Engineer: The target is an esterase from Poaceae.

Target sequence: MRSSAMRQQLLPCLALLLLAGAASAQAQKYNAVFNFGDSITDTGNLCTSGKPTAITFTQPPYGETYFGTPTCRCSDGRVIVDFLSTKFGVPFLPPSKANGTDFKQGANMAITGATAMDAPFFRGLGLSDKIWNNGPISLQIQWFQQITATVCGDAAACKRYLRDSLVVFGEFGGNDYNAMLFGNYSADQARRYTPKIVNTIIRGVEKVVGMGARDVVVPGVLPIGCFPIYLTVYGTNSSADYDSLGCLRKFNDLSTFHNNLLQAKIARLRKRYGRAARIMYGDFYSAVYDMVQNPKKYGFNAVFEACCGSGGGKYNYANRARCGMPGAAACANPADHLSWDGIHLTEAAYKHISDGWLNGPYSSPPILHT

Starting minibinder: MLTIEEKEEDAIEQAKEEFRELKAEGESFEDALDYVNKVIGFYPSYGDKEGLYREAKRLAKEYLGNQ

This is the structural model for those sequences.
């Protein structure tokens, strides 16, 4: 009997319609979803921009679980924004750079390799060769403006349209830190630039709110000291460099510093906007760290081993044979691994993060709480 | 690698930047100082953290006036 539906059909039509309408309104809280960010949530923009010779995300075994084929997602399957789109009854978000696409129900500006800061910042640090220079915040905002002009027309119409949309503004910052750290800056040296990176994210949030966005999720950065790539490249023989879970302390301290400052700035935005905007902190860090700390709670047998990689050992990560390259291979069951390729997560991990953002505790406030 | 002195200087320079923004926003002395003390608290503590909080209070008076 499920009759919940059958009982309601036998009720007066108005009561059944009201119950169905209430359930439908909750399931379709947003008429559109717009996502920004980097490889954590890219759903195809890298592929529409052309493919550098070294791009492995277009090769098997990427996409092998849900899609059965590469989709230019940096995972074995779906990423967070795919689960959010499903929850709110909109299609998987088309990449913003796709020609001839209907963006009325949303778009994805995220592109693999994206930074918060523009190229001149990295040039001033001698790091031009450490960025892809393909879609920083400033350019993603331009793409968003172009899309909204086609979807809703003038500024007043766009404000009304975006008020009933969800905007996910991030992850940003991870590739800024990757550029500095893999460019031979220490974590302490990189930390000096965190305020500029966070302020750039916050100015981007202010820009999309000024365009009419009301509900905005602002993700922090991830616990990069737990990632196979960081553990492989920066691992040491000193137990003092690791926390009790086996993550590298100094890189997680950098992530925590970024996230603390970002949350403090979000609190300032909440005070400024009051009821005009609902700015949510998307807590990637705590969601992932809980999976490292409590792997069996999430069905994981591996939290430090890349499912797809090479080299074996604790991390199964080697720069010379990364996932998608000759010599690399996927594990038998991506669903019991936290890490897909050593820097990006499995679909299973992204599902858990999505649930934590929707229902709590890993969004402040949770997306579904009003 | 940064020295203890450089890390403390970074915290103080950030405090100055925050007070400039808070002044421009018209923030009260008490709320601005509370916010800046929170931000200073995020920095590693390798030296005299009480001295940093004293300097933050001095900067609050400089940027926002006496309370």
């Amino acid at each position: 009997m499920r009759s919940s539906a059958m009982r309601q059909q036998l009720l007066p039509c108005l009561a059944l319609l009201l119950l169905a309408g209430a359930a439908s309104a909750q399931a379709q809280k947003y008429n559109a979803v717009f996502n920004f960010g980097d490889s954590i949530t890219d759903t195809g923009n890298l592929c529409t921009s052309g493919k550098p010779t070294a791009i492995t995300f277009t090769q098997p075994p990427y996409g092998e679980t849900y899609f059965g084929t590469p989709t230019c997602r940096c995972s074995d399957g779906r990423v967070i924004v795919d689960f959010l789109s499903t929850k709110f009854g909109v299609p998987f978000l088309p990449p913003s750079k796709a020609n001839g696409t209907d963006f009325k129900q949303g778009a994805n500006m995220a592109i693999t390799g994206a930074t918060a800061m523009d190229a001149p910042f990295f040039r001033g640090l001698g790091l031009s060769d450490k960025i892809w220079n393909n879609g920083p915040i400033s350019l993603q905002i331009q793409w968003f403006q172009q899309i909204t002009a086609t979807v809703c027309g003038d500024a007043a119409a766009c404000k009304r349209y975006l008020r009933d949309s969800l905007v996910v503004f991030g992850e940003f910052g991870g590739n800024d830190y990757n550029a500095m750290l893999f460019g031979n800056y220490s974590a302490d040296q990189a930390r000096r630039y965190t305020p500029k990176i966070v302020n750039t994210i916050i100015r981007g949030v202010e820009k999309v709110v000024g365009m009419g966005a009301r509900d905005v999720v602002v993700p922090g950065v991830l616990p990069i000291g737990c990632f196979p790539i960081y553990l492989t490249v920066y691992g040491t023989n000193s137990s003092a460099d690791y926390d009790s879970l086996g993550c590298l302390r100094k890189f997680n301290d950098l992530s925590t510093f970024h996230n603390n400052l970002l949350q403090a700035k979000i609190a300032r935005l909440r005070k400024r906007y009051g009821r005009a905007a609902r700015i949510m902190y998307g807590d990637f860090y705590s969601a992932v760290y809980d999976m490292v700390q409590n792997p069996k709670k999430y069905g994981f047998n591996a939290v430090f081993e890349a499912c797809c990689g090479s080299g074996g050992g604790k991390y199964n990560y080697a720069n010379r044979a990364r996932c998608g390259m000759p010599g690399a291979a996927a594990c038998a069951n991506p669903a019991d691994h936290l890490s897909w390729d050593g820097i990006h997560l499995t679909e299973a991990a992204y599902k858990h993060i999505s649930d934590g953002w929707l229902n709590g505790p890993y969004s402040s406030p949770p997306i579904l709480h009003t | 690698m940064l020295t203890i002195e450089e890390k403390e200087e970074d915290a103080i320079e950030q405090a100055k930047e925050e007070f400039r923004e808070l002044k421009a926003e018209g923030e009260s002395f008490e709320d601005a100082l509370d916010y800046v003390n929170k931000v200073i608290g995020f920095y590693p503590s390798y030296g005299d953290k009480e001295g940093l909080y004293r300097e933050a209070k001095r900067l609050a008076k400089e940027y926002l006036g006496n309370q």

Analyst: Every structure and binding outcome here is a computed prediction, not a measurement.

Engineer: What does E17→D + L22→V do to the binder?

Analyst: Both sit in helix 1, where L22 rests against the target's R268 and E17 has no steady partner. The pair is computed to be strongly unfavorable, so the starting design remains the baseline. No reliable bound arrangement emerges. Both new residues are shorter and less suited to a helix, so either could be responsible.

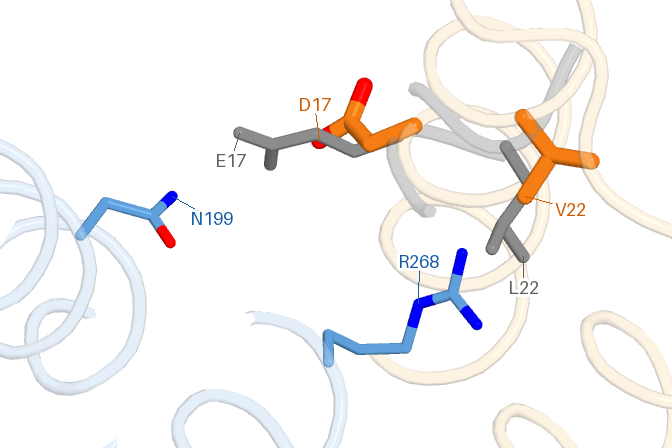
E17→D + L22→V overlaid on the baseline pose near target N199 and R268, with old side chains gray, new ones orange and target residues blue. Here and below, any dashes link polar atoms that lie close in one sampled model; the text follows the consensus of the predictions, so the two can differ.

Engineer: And D31→E + Y35→I, in helix 2?

Analyst: D31 forms a salt bridge with target K271, and Y35 lies against target A264 and R268. This mutant is computed to be unfavorable. E31 keeps the bridge, but I35 only grazes R268, which suggests the loss of the ring's broad surface is the cost.

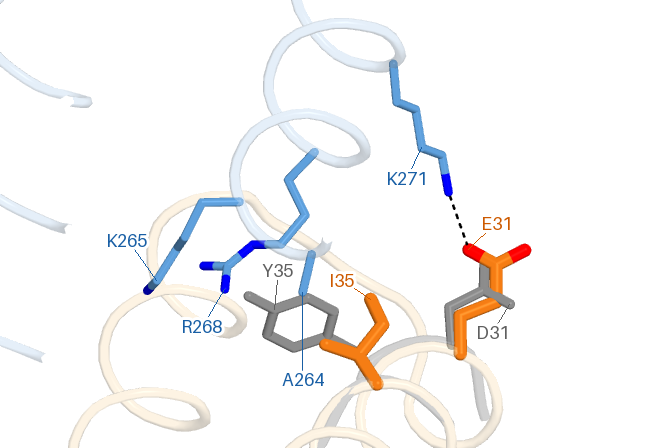
D31→E + Y35→I with target A264, K265, R268 and K271.

Engineer: What about E25→R + D31→E?

Analyst: E25, in helix 1, pairs with the target's R268 and R272, and D31 with its K271. The combination is computed to be very unfavorable. The binder cannot be placed with confidence. An arginine facing arginines probably brings repulsion, though that mutation isn't tested alone.

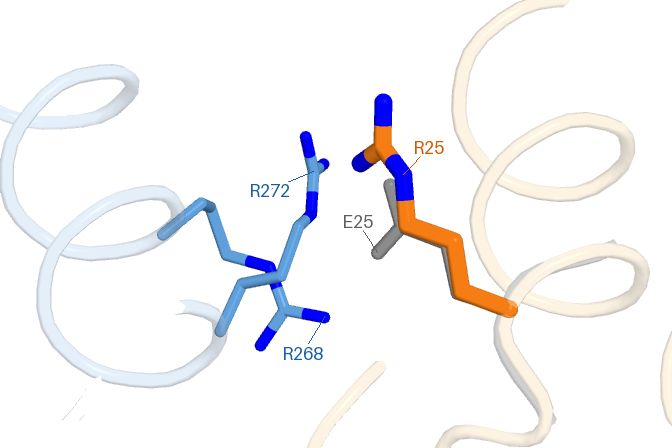
E25→R overlaid on the baseline pose beside target R268 and R272.

Engineer: How does K7→E fare?

Analyst: K7, in helix 1, leans on target D188 and forms a salt bridge with it. Reversing the charge is computed to be unfavorable. E7 finds a new bridge to target R191, but sits near the negative D188, apparently a poor trade.

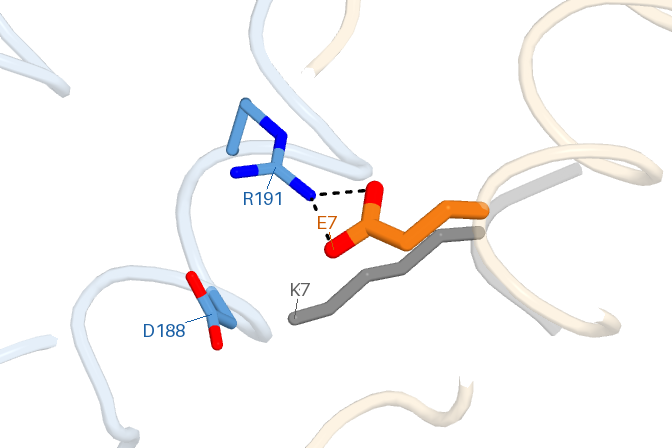
K7→E with target D188 and R191.

Engineer: What happens with Q14→P + E25→V?

Analyst: Q14, in helix 1, touches target P195, while E25 bridges to target R268 and R272. Together the mutations are computed to be strongly unfavorable, and no dependable complex appears. Proline may break the helix, and valine cannot form salt bridges, but their effects can't be separated.

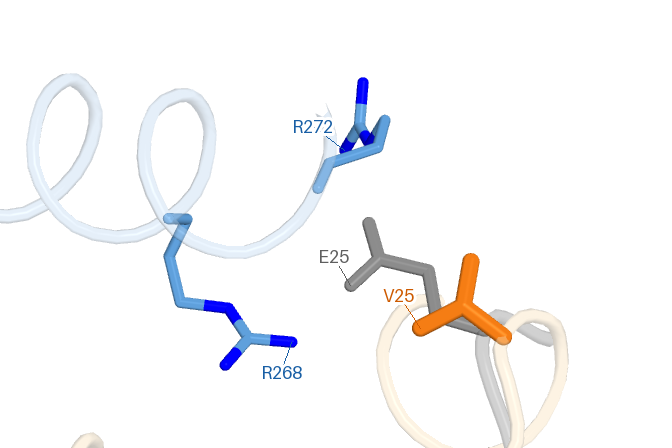
E25→V overlaid on the baseline pose near target R268 and R272.

Engineer: And L2→I + E27→M?

Analyst: Both are loop residues. L2 nestles against target D188 and R192, and E27 pairs with target R268 and K271. This is computed to be highly unfavorable. Neither new residue holds a contact, and the binder shifts. Its Y35 gains a hydrogen bond to target K265 and its Y43 meets target P195, but its K7 and D10 lose their bridges to D188 and R192. Those losses likely outweigh the gains.

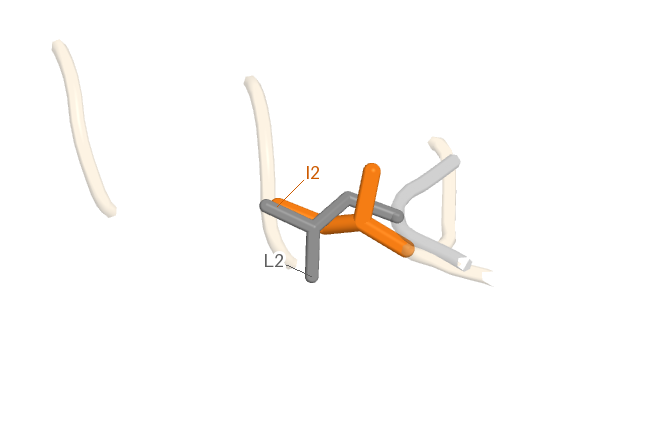
L2→I, with the old binder overlaid on the new pose.

Engineer: What about L2→T + K7→I?

Analyst: L2 and K7 both touch target D188, K7 with a salt bridge, and L2 also reaches target R192. The mutant is computed to be unfavorable by a wide margin. T2 just brushes R192 and I7 has no stable partner, so this end of the binder seems to lose its anchor.

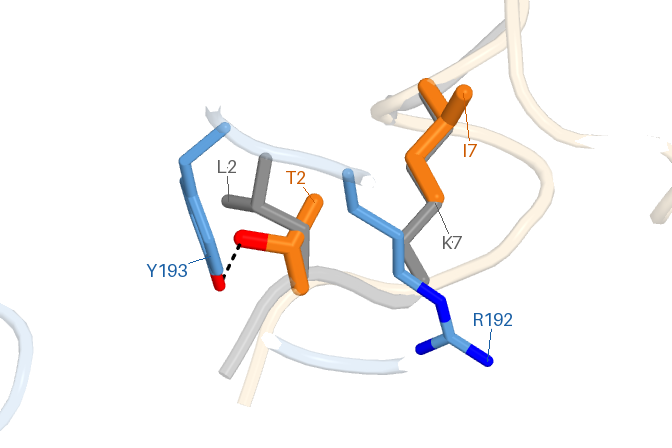
L2→T + K7→I near target R192 and Y193, with the old binder overlaid on the new pose.

Engineer: What does Q14→H do?

Analyst: Q14 rests on target P195. Histidine there is computed to be favorable, and this mutant becomes the baseline. H14 keeps P195 and also reaches target L261, so its flat ring probably covers these nonpolar side chains better than glutamine does.

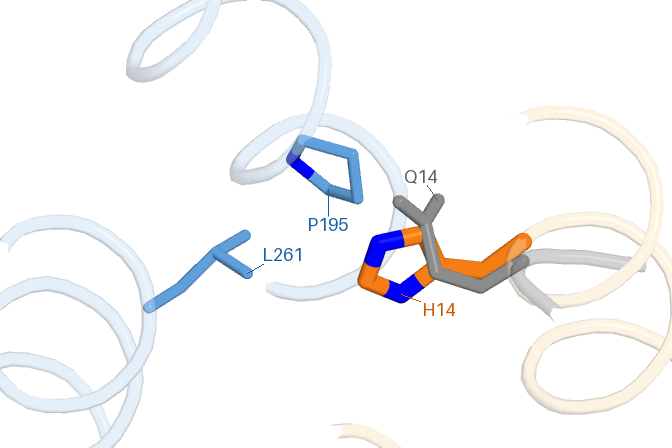
Q14→H with target P195 and L261.

Engineer: On that baseline, how about L2→K + E18→N?

Analyst: Here L2 contacts target D188, Q189 and R192, and E18, in helix 1, bridges to target K265. The pair is computed to be unfavorable. K2 makes no lasting contact, N18 only skims K265, and the binder's K7 no longer sits snugly against D188. Lost packing and lost charge pairing may both contribute.

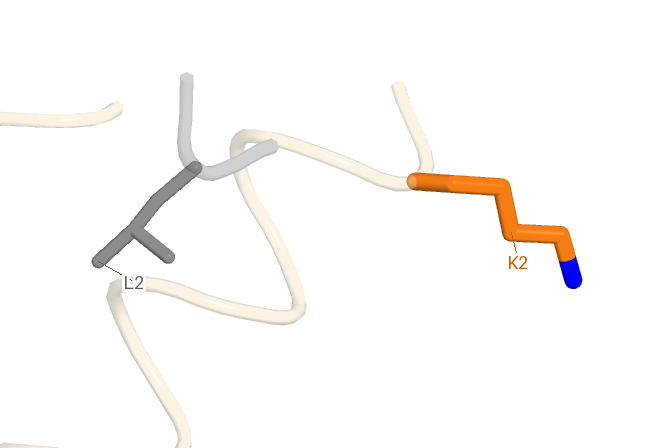
L2→K, with the old binder superimposed on the new pose.

Engineer: And Y46→W?

Analyst: Y46, in a loop, makes a hydrogen bond to target R191. The swap is computed to be neutral and isn't kept. W46 has only a glancing contact with R191, suggesting that the hydrogen bond adds little.

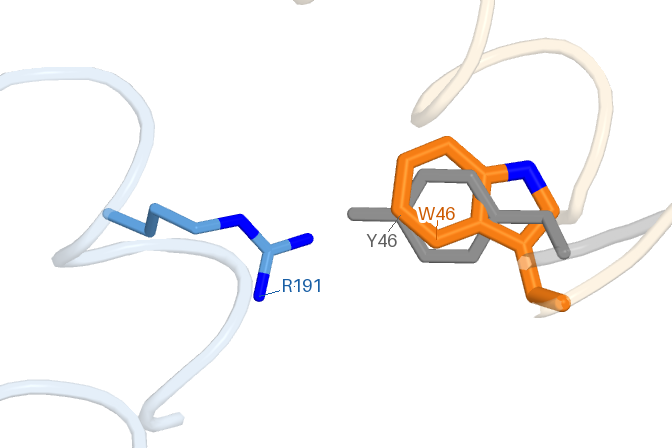
Y46→W beside target R191.

Engineer: What about P44→I?

Analyst: P44, also in a loop, sits against target R191. Replacing it is computed to be unfavorable. I44 has no consistent contact, so proline's rigid ring may be what holds the loop in a shape that meets the target.

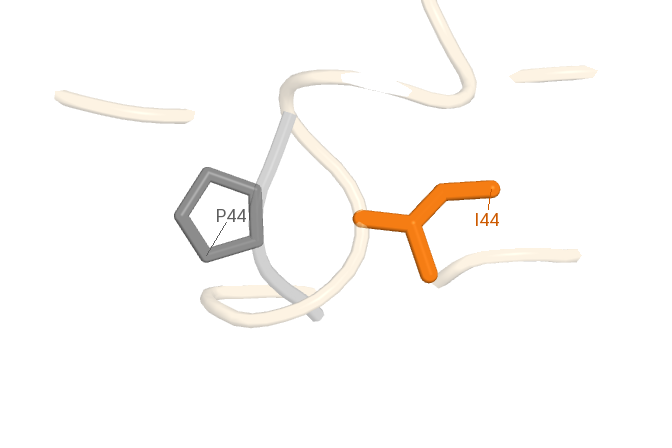
P44→I, with the old binder overlaid on the new pose.

Engineer: How does E27→D come out?

Analyst: E27 bridges to target R268 and K271. Shortening it is computed to make little difference, so the baseline stands. D27 retains only the bridge to R268, which implies that reaching K271 from this position is dispensable.

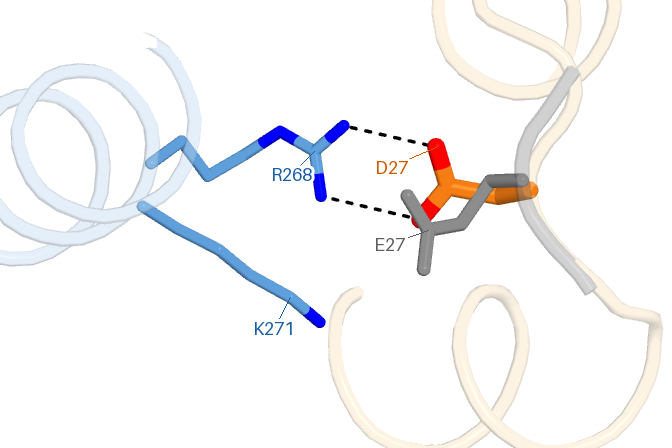
E27→D with target R268 and K271.

Engineer: And E21→L?

Analyst: E21, in helix 1, forms a salt bridge with target K265. Leucine is computed to be about neutral and isn't carried forward. It lightly touches target N199 and K265. The lost bridge may matter little because the binder's E18 also pairs with that lysine.

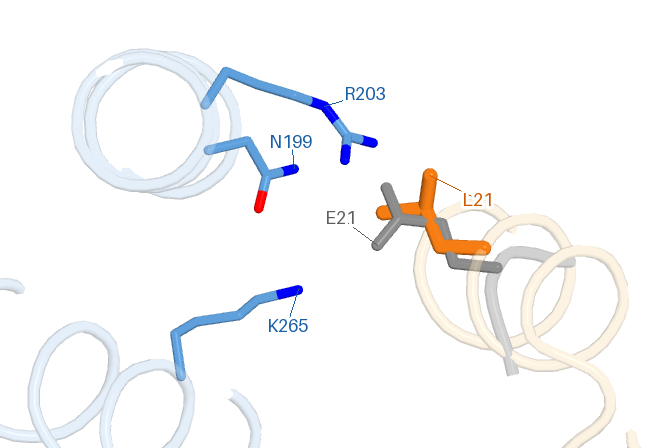
E21→L with target N199, R203 and K265.

Engineer: What happens with F42→L + Y43→M?

Analyst: F42, in helix 2, lies across target F257, N260, L261 and A264, and Y43, in the adjoining loop, also meets F257. The double mutation is computed to be strongly unfavorable. No trustworthy placement of the binder results. This largely nonpolar patch probably suits aromatic rings, though either mutation could account for the drop.

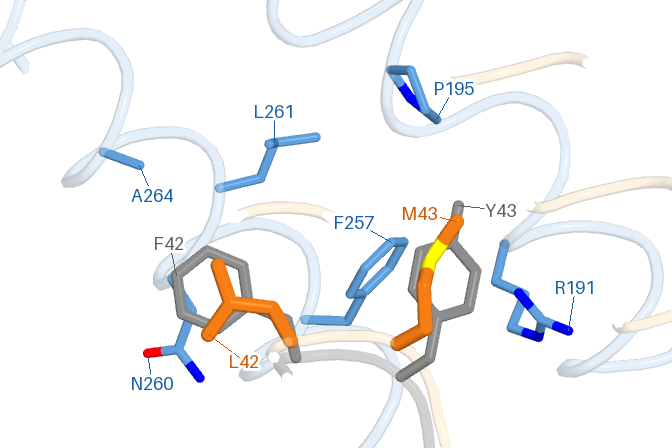
F42→L + Y43→M with target R191, P195, F257, N260, L261 and A264.

Engineer: What about Y35→F + Y46→E?

Analyst: Y35 lies against target A264 and R268, and Y46 hydrogen-bonds to target R191. This pair is computed to be favorable and joins the baseline. F35 keeps the old contacts and adds target K265, while E46 has no steady partner. Without the hydroxyl, the ring may fit better along the lysine's carbon chain. A negative charge at 46 might also suit this positive surface, so neither mutation gets sole credit.

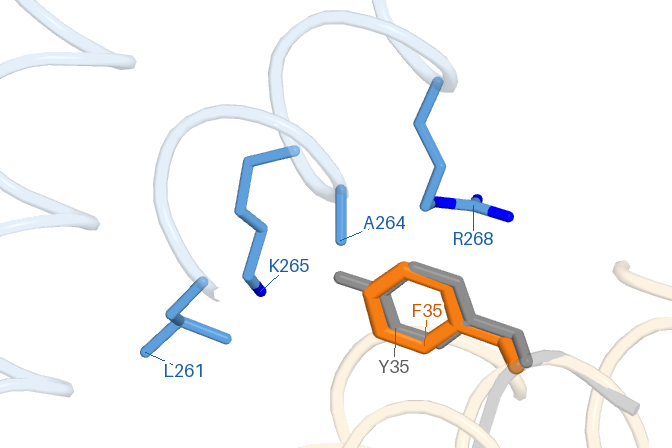
Y35→F with target L261, A264, K265 and R268.

Engineer: Which design is best overall?

Analyst: The one carrying Q14→H + Y35→F + Y46→E. It is computed to be far more favorable than the start, with a confidently predicted interface.

Its sequence: MLTIEEKEEDAIEHAKEEFRELKAEGESFEDALDFVNKVIGFYPSEGDKEGLYREAKRLAKEYLGNQ

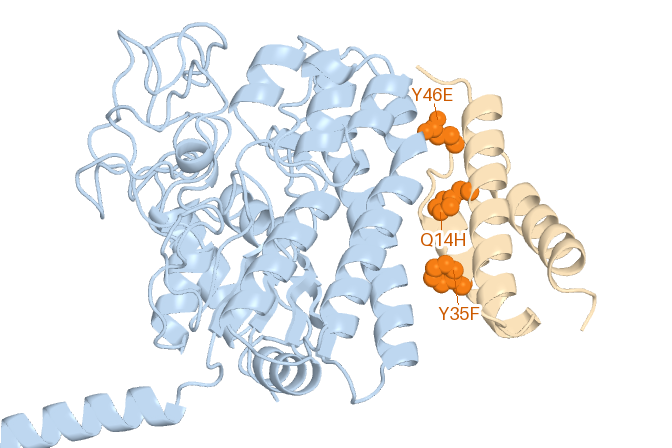
The final complex, with the target pale blue, the binder pale orange and side chains that differ from the start as orange spheres.

Engineer: So what does this target want from a binder?

Analyst: The predictions favor rings against the target's helices: histidine at binder position 14 over P195 and L261, phenylalanine at 35 along A264, K265 and R268, and aromatics at 42 and 43 by F257.

Around these, they favor complementary charges. The binder's K7 pairs with target D188, while its acidic D10, E18, E25, E27 and D31 face the target's R192, K265, R268 and K271. They also favor keeping the binder's L2 near target R192 and its P44 against target R191. Binder positions 21 and 46 tolerate the substitutions tried, and 27 accepts a shorter acid.

They disfavor reversing the charge at 7 or putting isoleucine at 44. Replacing L2, removing the acid at 25, placing proline at 14 and trading the rings at 35, 42 and 43 for nonaromatic side chains also look best avoided, although that evidence comes only from paired mutations.